Side-chain changes in a nanobody against an SCP2 domain-containing protein

The target was an SCP2 domain-containing protein from Micromonosporaceae, and the sequence used may represent a single domain of it. The binding site lay mostly on helices, with some strand and loop residues alongside. All structures and binding outcomes described here were predicted by computation, and none was measured in an assay.

Target sequence: MSEATTAFFKDLERRGYEPLLMKTTGTVRFDLHEGAHTTHWFVRIDRGQLRVSREDLKADATIGLSPALFEELAAGRKHGIAASLRGDLTVSGDPRLFVQVERLFPGDPHSRGPRPAFEREVR

Starting nanobody (VHH) sequence: QLQLVESGGGLVQAGGSMRLSCAASRNIRGYVVGWHRQAPGKQRELVAKIFGGYAYYADSVKGRFTISRDNTKNTVYLQMNSLKVEDTAVYYCAADRINKPPYYWGQGTQVTVSS

Predicted starting complex, target first:
Amino acid sequence: MSEATTAFFKDLERRGYEPLLMKTTGTVRFDLHEGAHTTHWFVRIDRGQLRVSREDLKADATIGLSPALFEELAAGRKHGIAASLRGDLTVSGDPRLFVQVERLFPGDPHSRGPRPAFEREVR
Amino acid sequence: QLQLVESGGGLVQAGGSMRLSCAASRNIRGYVVGWHRQAPGKQRELVAKIFGGYAYYADSVKGRFTISRDNTKNTVYLQMNSLKVEDTAVYYCAADRINKPPYYWGQGTQVTVSS
Repeated sequence: MSEATTAFFKDLERRGYEPLLMKTTGTVRFDLHEGAHTTHWFVRIDRGQLRVSREDLKADATIGLSPALFEELAAGRKHGIAASLRGDLTVSGDPRLFVQVERLFPGDPHSRGPRPAFEREVR
Repeated sequence: QLQLVESGGGLVQAGGSMRLSCAASRNIRGYVVGWHRQAPGKQRELVAKIFGGYAYYADSVKGRFTISRDNTKNTVYLQMNSLKVEDTAVYYCAADRINKPPYYWGQGTQVTVSS
């Protein structure tokens, strides 16, 4: 498990509240697949309040991706929606919650200025 | 169930333009919606798809085709410019829940590009 991944989730827990998610309630689980191994990160959002755990619980939305892709998202070099259109990640459950959770990442247009470079690549 | 109906196909001369529409029977927010095409004797191929303000294009159409959506009309458009004879195909609208079933397909609309 990379230091970048751990740092991202520790930052979410330390942040505690995200105003861009003030109208969002739900649970999102990230399943990081590496061969036969899967690690889980569970994020509970309650009207913008954030809680992170390592529990393997059913979530309202589950996002499956490689650890390498997760590091790109956490660094803001890629965006989750664009990655989904390339087929690099999967979402089960509530896709609206997937869109909302992208606001926690540095590459999201709502958290930053102009659209990230990966959209120019997809276009 | 989600129903998709394509329109806008027809005959066009090479170098011309055409816009296809895909009308959905209900709100398409939360779906990846896109266009595929199948030329005679060929496998169906992805042309473009759109979700959450982001778009993906096949290399063969980049710079010539533009996908867009109007959520108020539950409609996705494919603007096709600089058409070539090899763009001749039946064009299908398709939708899915972010790389997972179920997959929904329209009936297809014929696009024919003449030289």

Residues were numbered sequentially along each chain, without an antibody numbering scheme. All edits were on the binder. Each trial was made from, and compared with, the best design so far, called the working design.

At the start, the binder used all three of its binding loops, or CDRs. In CDR1, V32 lay against target L85. In CDR2, K49, F51, Y54 and Y56 covered a surface that included target H79, I81, L85 and R86. In CDR3, R97 and I98 met target P95, while N99 hydrogen-bonded to the backbone of target S84 and L89. Framework residue K62 touched target R123.

Trial 1, G30H/Y54T/Y56V, ranked worse than the starting design. Binder G30 had only grazed target P95, but Y54 had hydrogen-bonded to target H79 and lain against I81, P109 and F118, while Y56 had covered target L85, R86 and V122. Removing both rings may have cost too much contact surface, although the variant could not be placed reliably on the target.

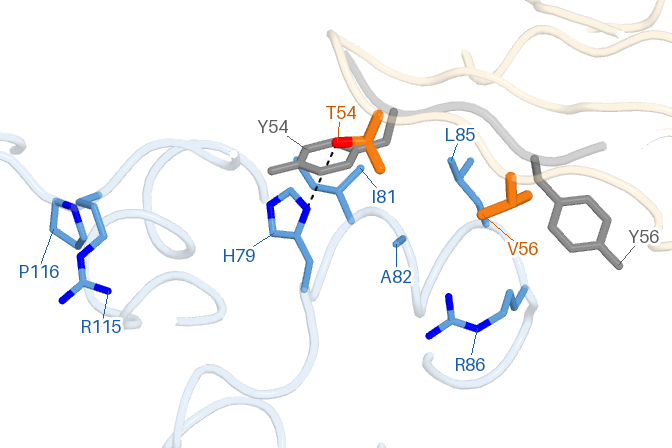
Y54T and Y56V near target H79, I81, L85 and R86, with old side chains in gray, new ones in orange and target residues in blue. Each close-up shows one of several predicted models, with close polar atoms joined by dashes; the text goes by what most predictions agree on, which may be fewer bonds.

In trial 2, G30D/G52P/R97S was predicted to bind more weakly. Binder R97 had rested on target P95, and the glycines had brushed target P95 and I81. Serine has less reach than arginine, and proline restricts a backbone that glycine leaves flexible. Either could have mattered, but the new contacts were uncertain.

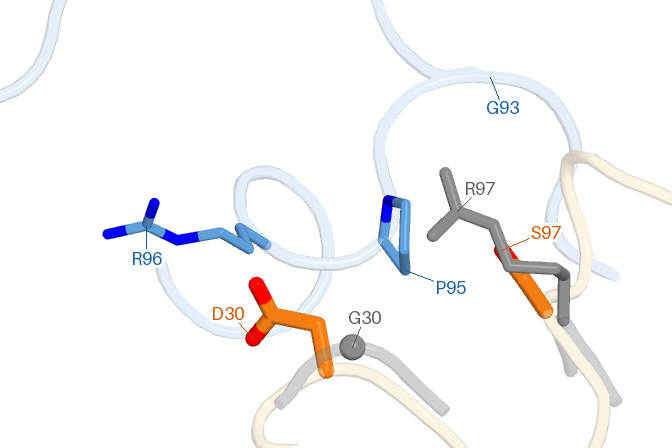
R97S and G30D, overlaid on the earlier pose, near target G93, P95 and R96.

For trial 3, V32Y/Y57W/N99E, the predicted effect was negative. Binder V32 had touched target L85, Y57 in CDR2 had skimmed target V122, and N99 had bonded to the target backbone. A charged glutamate side chain cannot donate hydrogen bonds as asparagine does, and tyrosine needs more room than valine. With no dependable model of the complex, these remained possible explanations only.

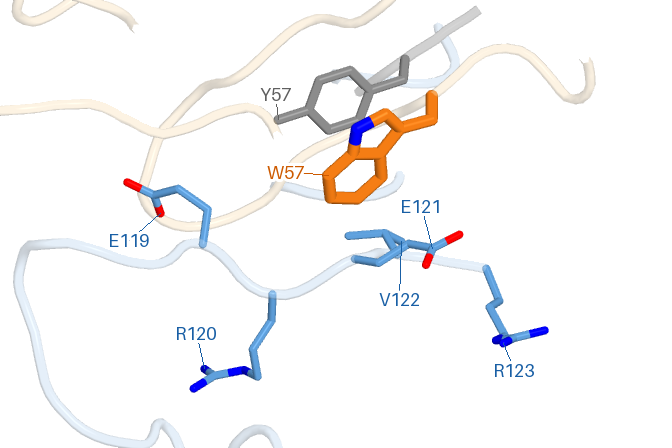
Y57W beside the target stretch from E119 to R123.

Trial 4 made the single edit K49H, which was predicted to destabilize the complex. Binder K49 had both leaned on target L85 and hydrogen-bonded to its backbone. Lysine can do this because it carries a donor at the end of a long, flexible carbon chain. Histidine may have been too short, though its position was not established.

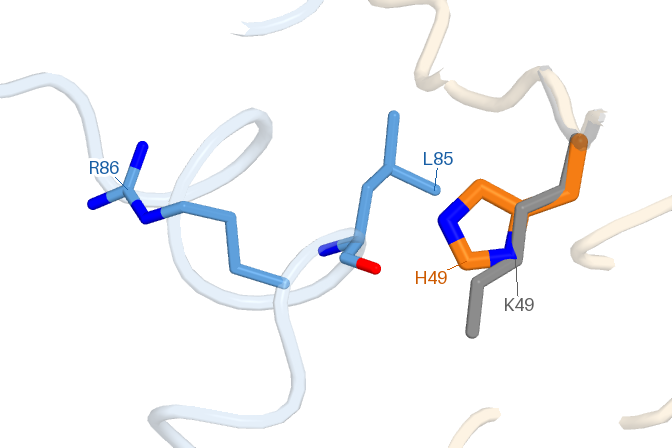
K49H, superimposed on the earlier pose, with target L85 and R86.

K49F, in trial 5, ranked worse. Phenylalanine could in principle have offered target L85 a nonpolar face, but its side chain could not replace the lysine's hydrogen bond. No trustworthy binding arrangement emerged.

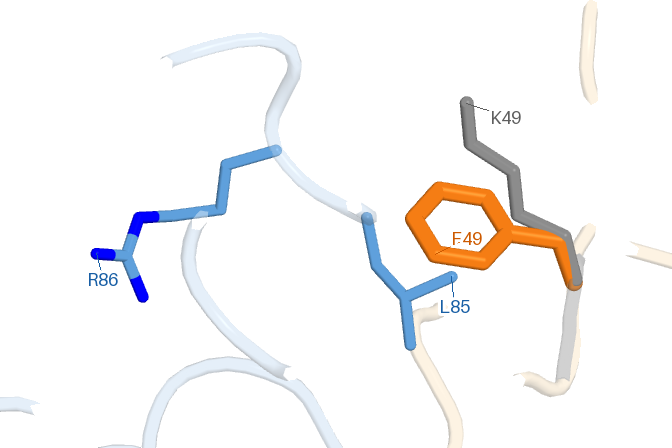
K49F set into the earlier pose beside target L85 and R86.

Trial 6 combined F51Y/Y54N/Y56G and was predicted to bind more weakly. Binder F51 had sat among target I81, L85, F98 and V99, a nonpolar patch where an added hydroxyl might be hard to accommodate. The other edits removed the rings facing target H79 and R86. The variant's placement was unclear, and the effects could not be separated.

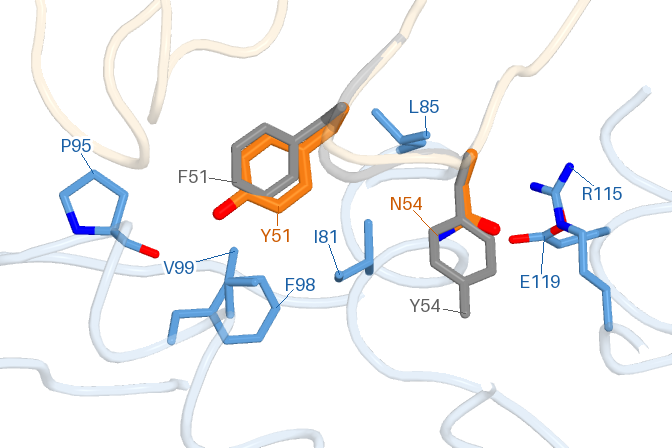
Y54N and F51Y, overlaid on the earlier pose, near target I81, L85, F98 and V99.

The predicted effect of K49M in trial 7 was negative. Methionine resembles lysine in being long and flexible, but lacks its charged donor group. The result therefore suggested that nonpolar contact with target L85 was not enough at this position, although the methionine's own contacts could not be assigned.

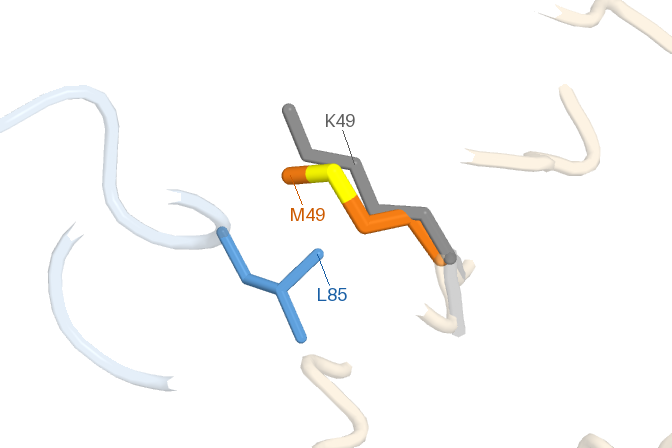
K49M in the frame of the earlier pose, next to target L85.

Trial 8, K49L, was predicted to destabilize the complex. Again the binder had no well-defined position. Histidine, phenylalanine, methionine and leucine had all fallen below lysine, consistent with a need for a long, positively charged donor reaching the backbone of target L85.

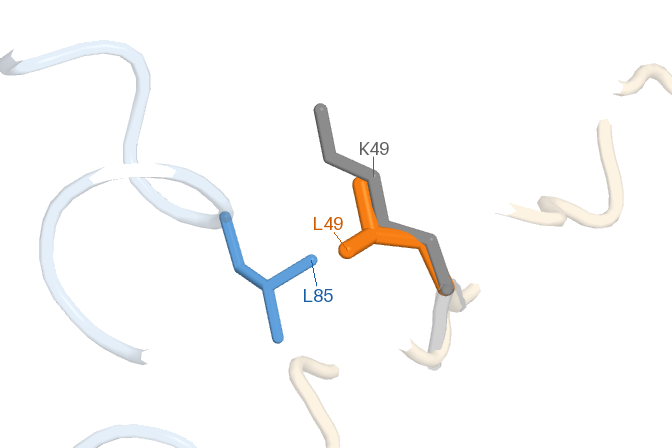
K49L and target L85, with the variant superimposed on the earlier pose.

In trial 9, Y54E ranked worse. Binder Y54 had combined a hydrogen bond to target H79 with ring contacts that included target I81. Glutamate can accept hydrogen bonds, but it brings a charge and no broad nonpolar face, which probably suited this surface poorly. The prediction was too uncertain to show where it went.

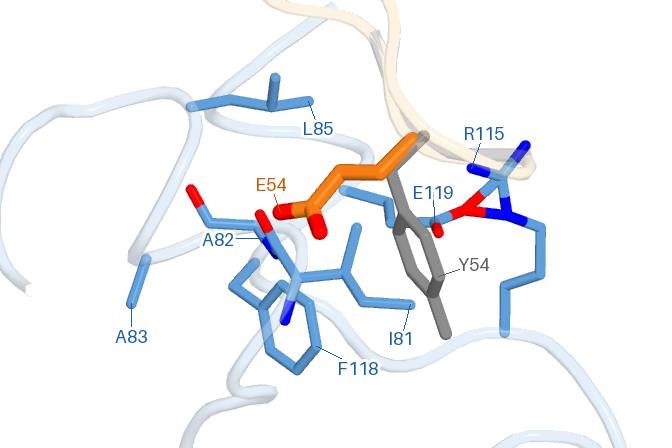
Y54E, overlaid on the earlier pose, near target I81, A82, L85 and F118.

Trial 10, K49W/Y54V/Y56F, was predicted to bind more weakly. It replaced the binder side chains that had hydrogen-bonded to target L85 and H79, and it gave no reliable geometry. Single edits at binder positions 49 and 54 had already been unfavorable, so little could be concluded about Y56F. The working design was still the starting sequence.

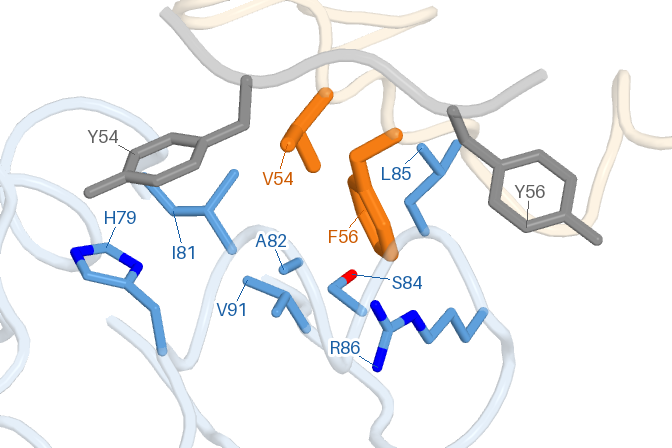
Y54V and Y56F with target H79, I81, A82, L85 and R86.

Trial 11, G30Y, was predicted to bind far more tightly. Where glycine in CDR1 had hardly reached target P95, tyrosine lay against target P95, R96 and V99. An aromatic ring can cover proline, valine and the carbon chain of arginine, and this added surface probably explained the gain. The binder also shifted: its Y54 gained target A82 and left P109, and its Y56 left target V122. G30Y was carried forward.

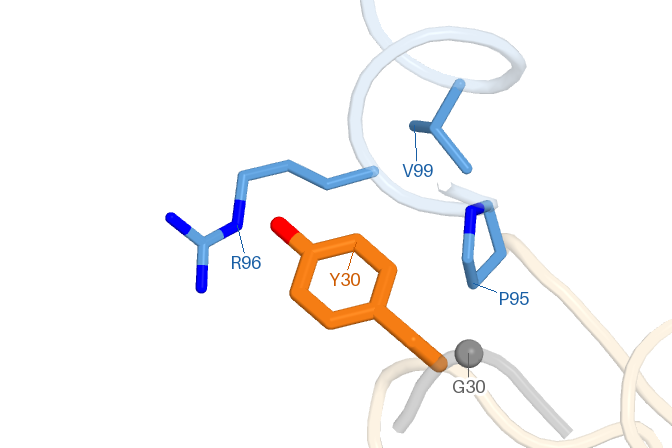
G30Y with target P95, R96 and V99.

In trial 12, I98L had a positive predicted effect. In the working design, binder I98 touched target V91 and F98 but no longer P95. Leucine kept those contacts and reached P95 as well. The two side chains have the same size but branch at different points, so the benefit probably came from a closer fit to this nonpolar patch. I98L joined the working design.

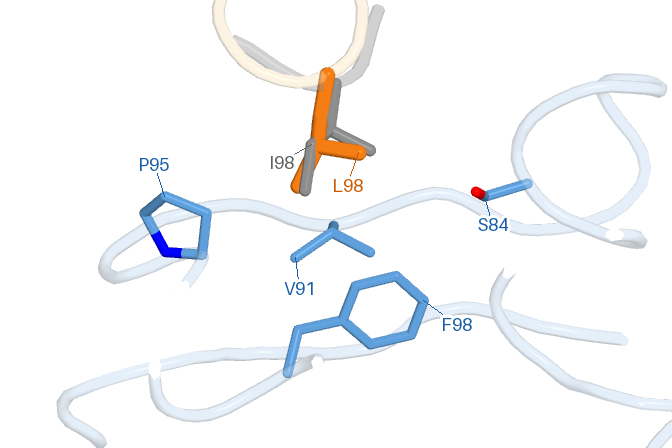
I98L among target S84, V91, P95 and F98.

Trial 13, G52W/D96G/Y103K, was predicted to stabilize the complex. Binder G52 had made only glancing contact with target I81, whereas tryptophan spanned target I81 and V99. Binder positions 96 and 103, in CDR3, had no persistent target contact before or after. The large ring on nonpolar surface was the most visible explanation, but its contribution was not isolated.

The binder moved as well. Its Y54 regained the hydrogen bond to target H79, and its N99 regained the bond to the backbone of target L89 and touched T90. Meanwhile binder F51 left target F98, and binder R97 and L98 left target P95. All three edits were kept.

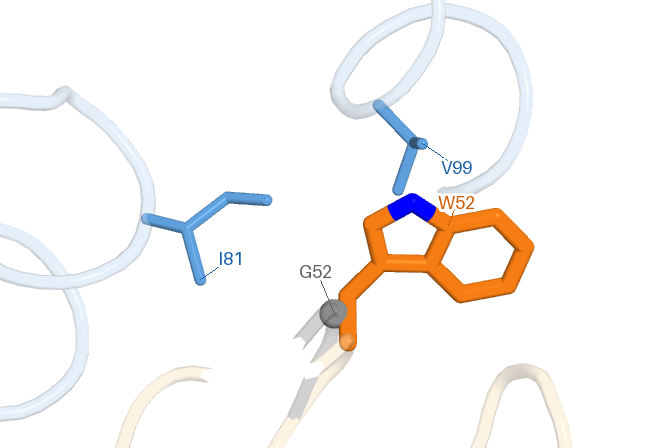
G52W with target I81 and V99.

Trial 14, W52L/Y56D/P101S, ranked worse than this new working design. Binder L52 still met target V99 but fell short of I81, and D56 only brushed target L85 and R86, which the tyrosine had covered. Binder position 101 in CDR3 had no lasting contact in either form. Lost ring surface was a plausible cause, and placing a negative charge near target R86 did not rescue the combination.

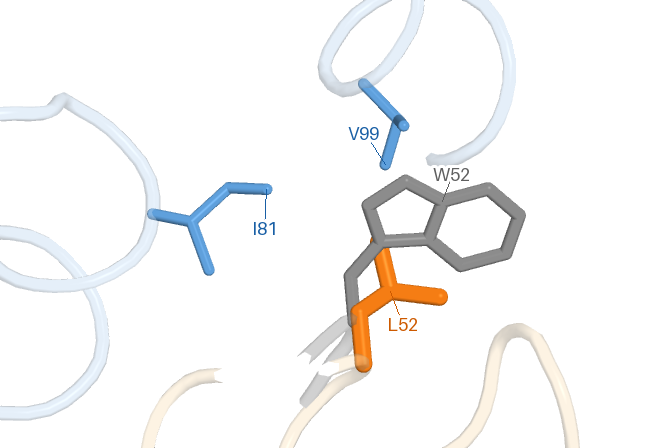
W52L beside target I81 and V99.

For Y30I/Y56F/N99M, in trial 15, the predicted effect was negative. Binder I30 retained target R96 but lost P95 and V99. Binder M99 rested on target T90 and V91, without the hydrogen bonds that asparagine had been making to the backbone of target L89 and V91. Binder F56 kept the tyrosine's contacts, while W52 lost target I81. The contacts pointed to positions 30 and 99 more than 56, without distinguishing between them.

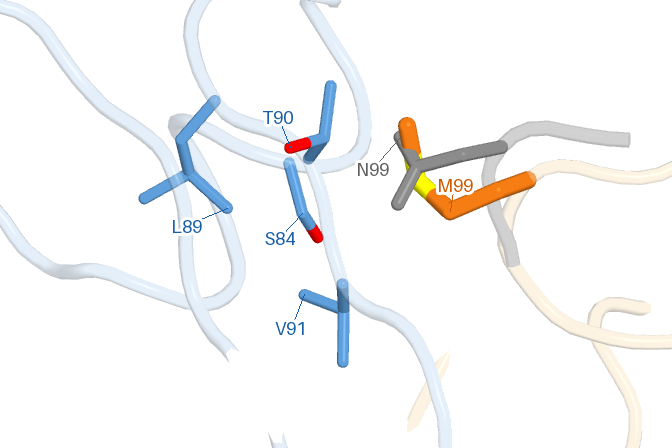
N99M near target S84, L89, T90 and V91.

Trial 16, F51L/Y54F/L98F, was predicted to bind far more weakly. Binder L51 kept target I81 but lost L85 and V99. Binder F54 added contact with target P109 but, lacking a hydroxyl, lost the hydrogen bond to H79. Binder F98 added target S84 and P95 to the leucine's contacts. The binder shifted, with its Y30 leaving target P95 and its N99 losing the bond to target L89. The added contacts apparently could not offset losses at the center of the site and in hydrogen bonding.

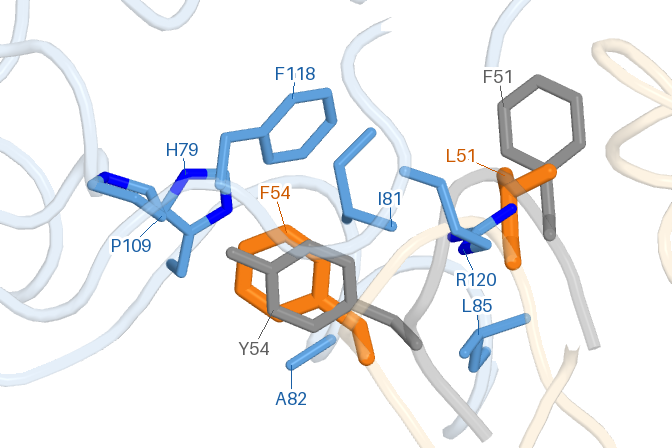
Y54F and F51L with target H79, I81, A82, L85 and P109.

In trial 17, F51I alone ranked far worse. Binder F51 had bridged target I81, L85 and V99, whereas isoleucine reached only L85. The binder settled differently, with its L98 touching target S84 and its N99 hydrogen-bonding to that residue, but this did not compensate. Being nonpolar was evidently insufficient at position 51, where the reach and flat shape of the phenyl ring seemed to matter.

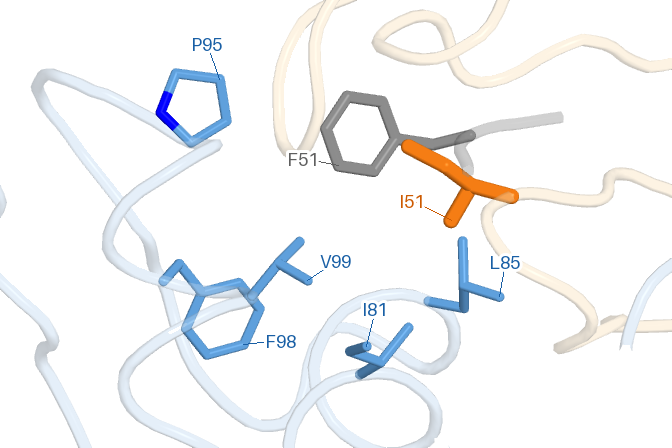
F51I among target I81, L85, P95, F98 and V99.

Trial 18, Y30V/V32I/Y54T, was predicted to destabilize the complex. Binder V30 kept target P95 and R96 but lost V99, while I32 stayed on target L85. Binder T54 touched target I81, A82 and L85 but lost H79 altogether. Elsewhere, binder F51 and W52 both left target I81, although F51 gained target F98, and binder R29 came close to the like-charged target R96. Reduced aromatic coverage, the missing hydrogen bond and repulsion could each have contributed.

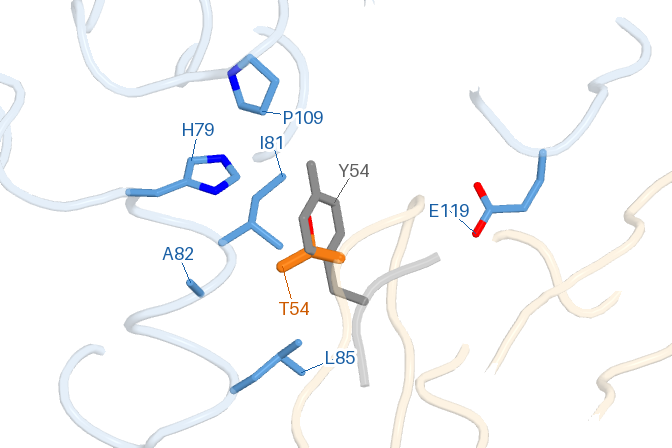
Y54T near target H79, I81, A82 and L85.

The best design overall was the one from trial 13. It carried G30Y/G52W/D96G/I98L/Y103K, ranked far better than the start, and had a confidently predicted interface.

Final sequence: QLQLVESGGGLVQAGGSMRLSCAASRNIRYYVVGWHRQAPGKQRELVAKIFWGYAYYADSVKGRFTISRDNTKNTVYLQMNSLKVEDTAVYYCAAGRLNKPPKYWGQGTQVTVSS

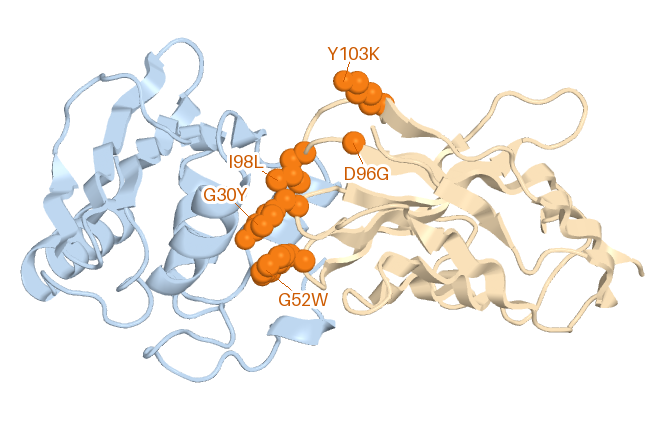
The whole final complex, with the target in pale blue, the binder in pale orange and the side chains that differ from the start as orange spheres.

The predictions favored a binder that covered the target's nonpolar helical surface with aromatic rings. Phenylalanine at binder position 51, across target I81, L85 and V99, and tyrosine at 30, across target P95, R96 and V99, had the strongest support from single edits. Leucine was preferred to isoleucine at binder position 98, against target V91 and F98. Tryptophan at 52 and tyrosine at 56 extended the coverage, and valine at 32 touched target L85, though these positions were only tested in combinations.

Around that core, the predictions favored hydrogen-bonding side chains: binder K49 for the backbone of target L85, Y54 for target H79 and, on less direct evidence, N99 for the backbone of target L89 and V91. The changes to avoid, by the same predictions, were an aliphatic side chain at binder position 51, histidine or a nonpolar residue at 49, glutamate at 54, and combinations that shrank the interface rings or removed the amide at 99.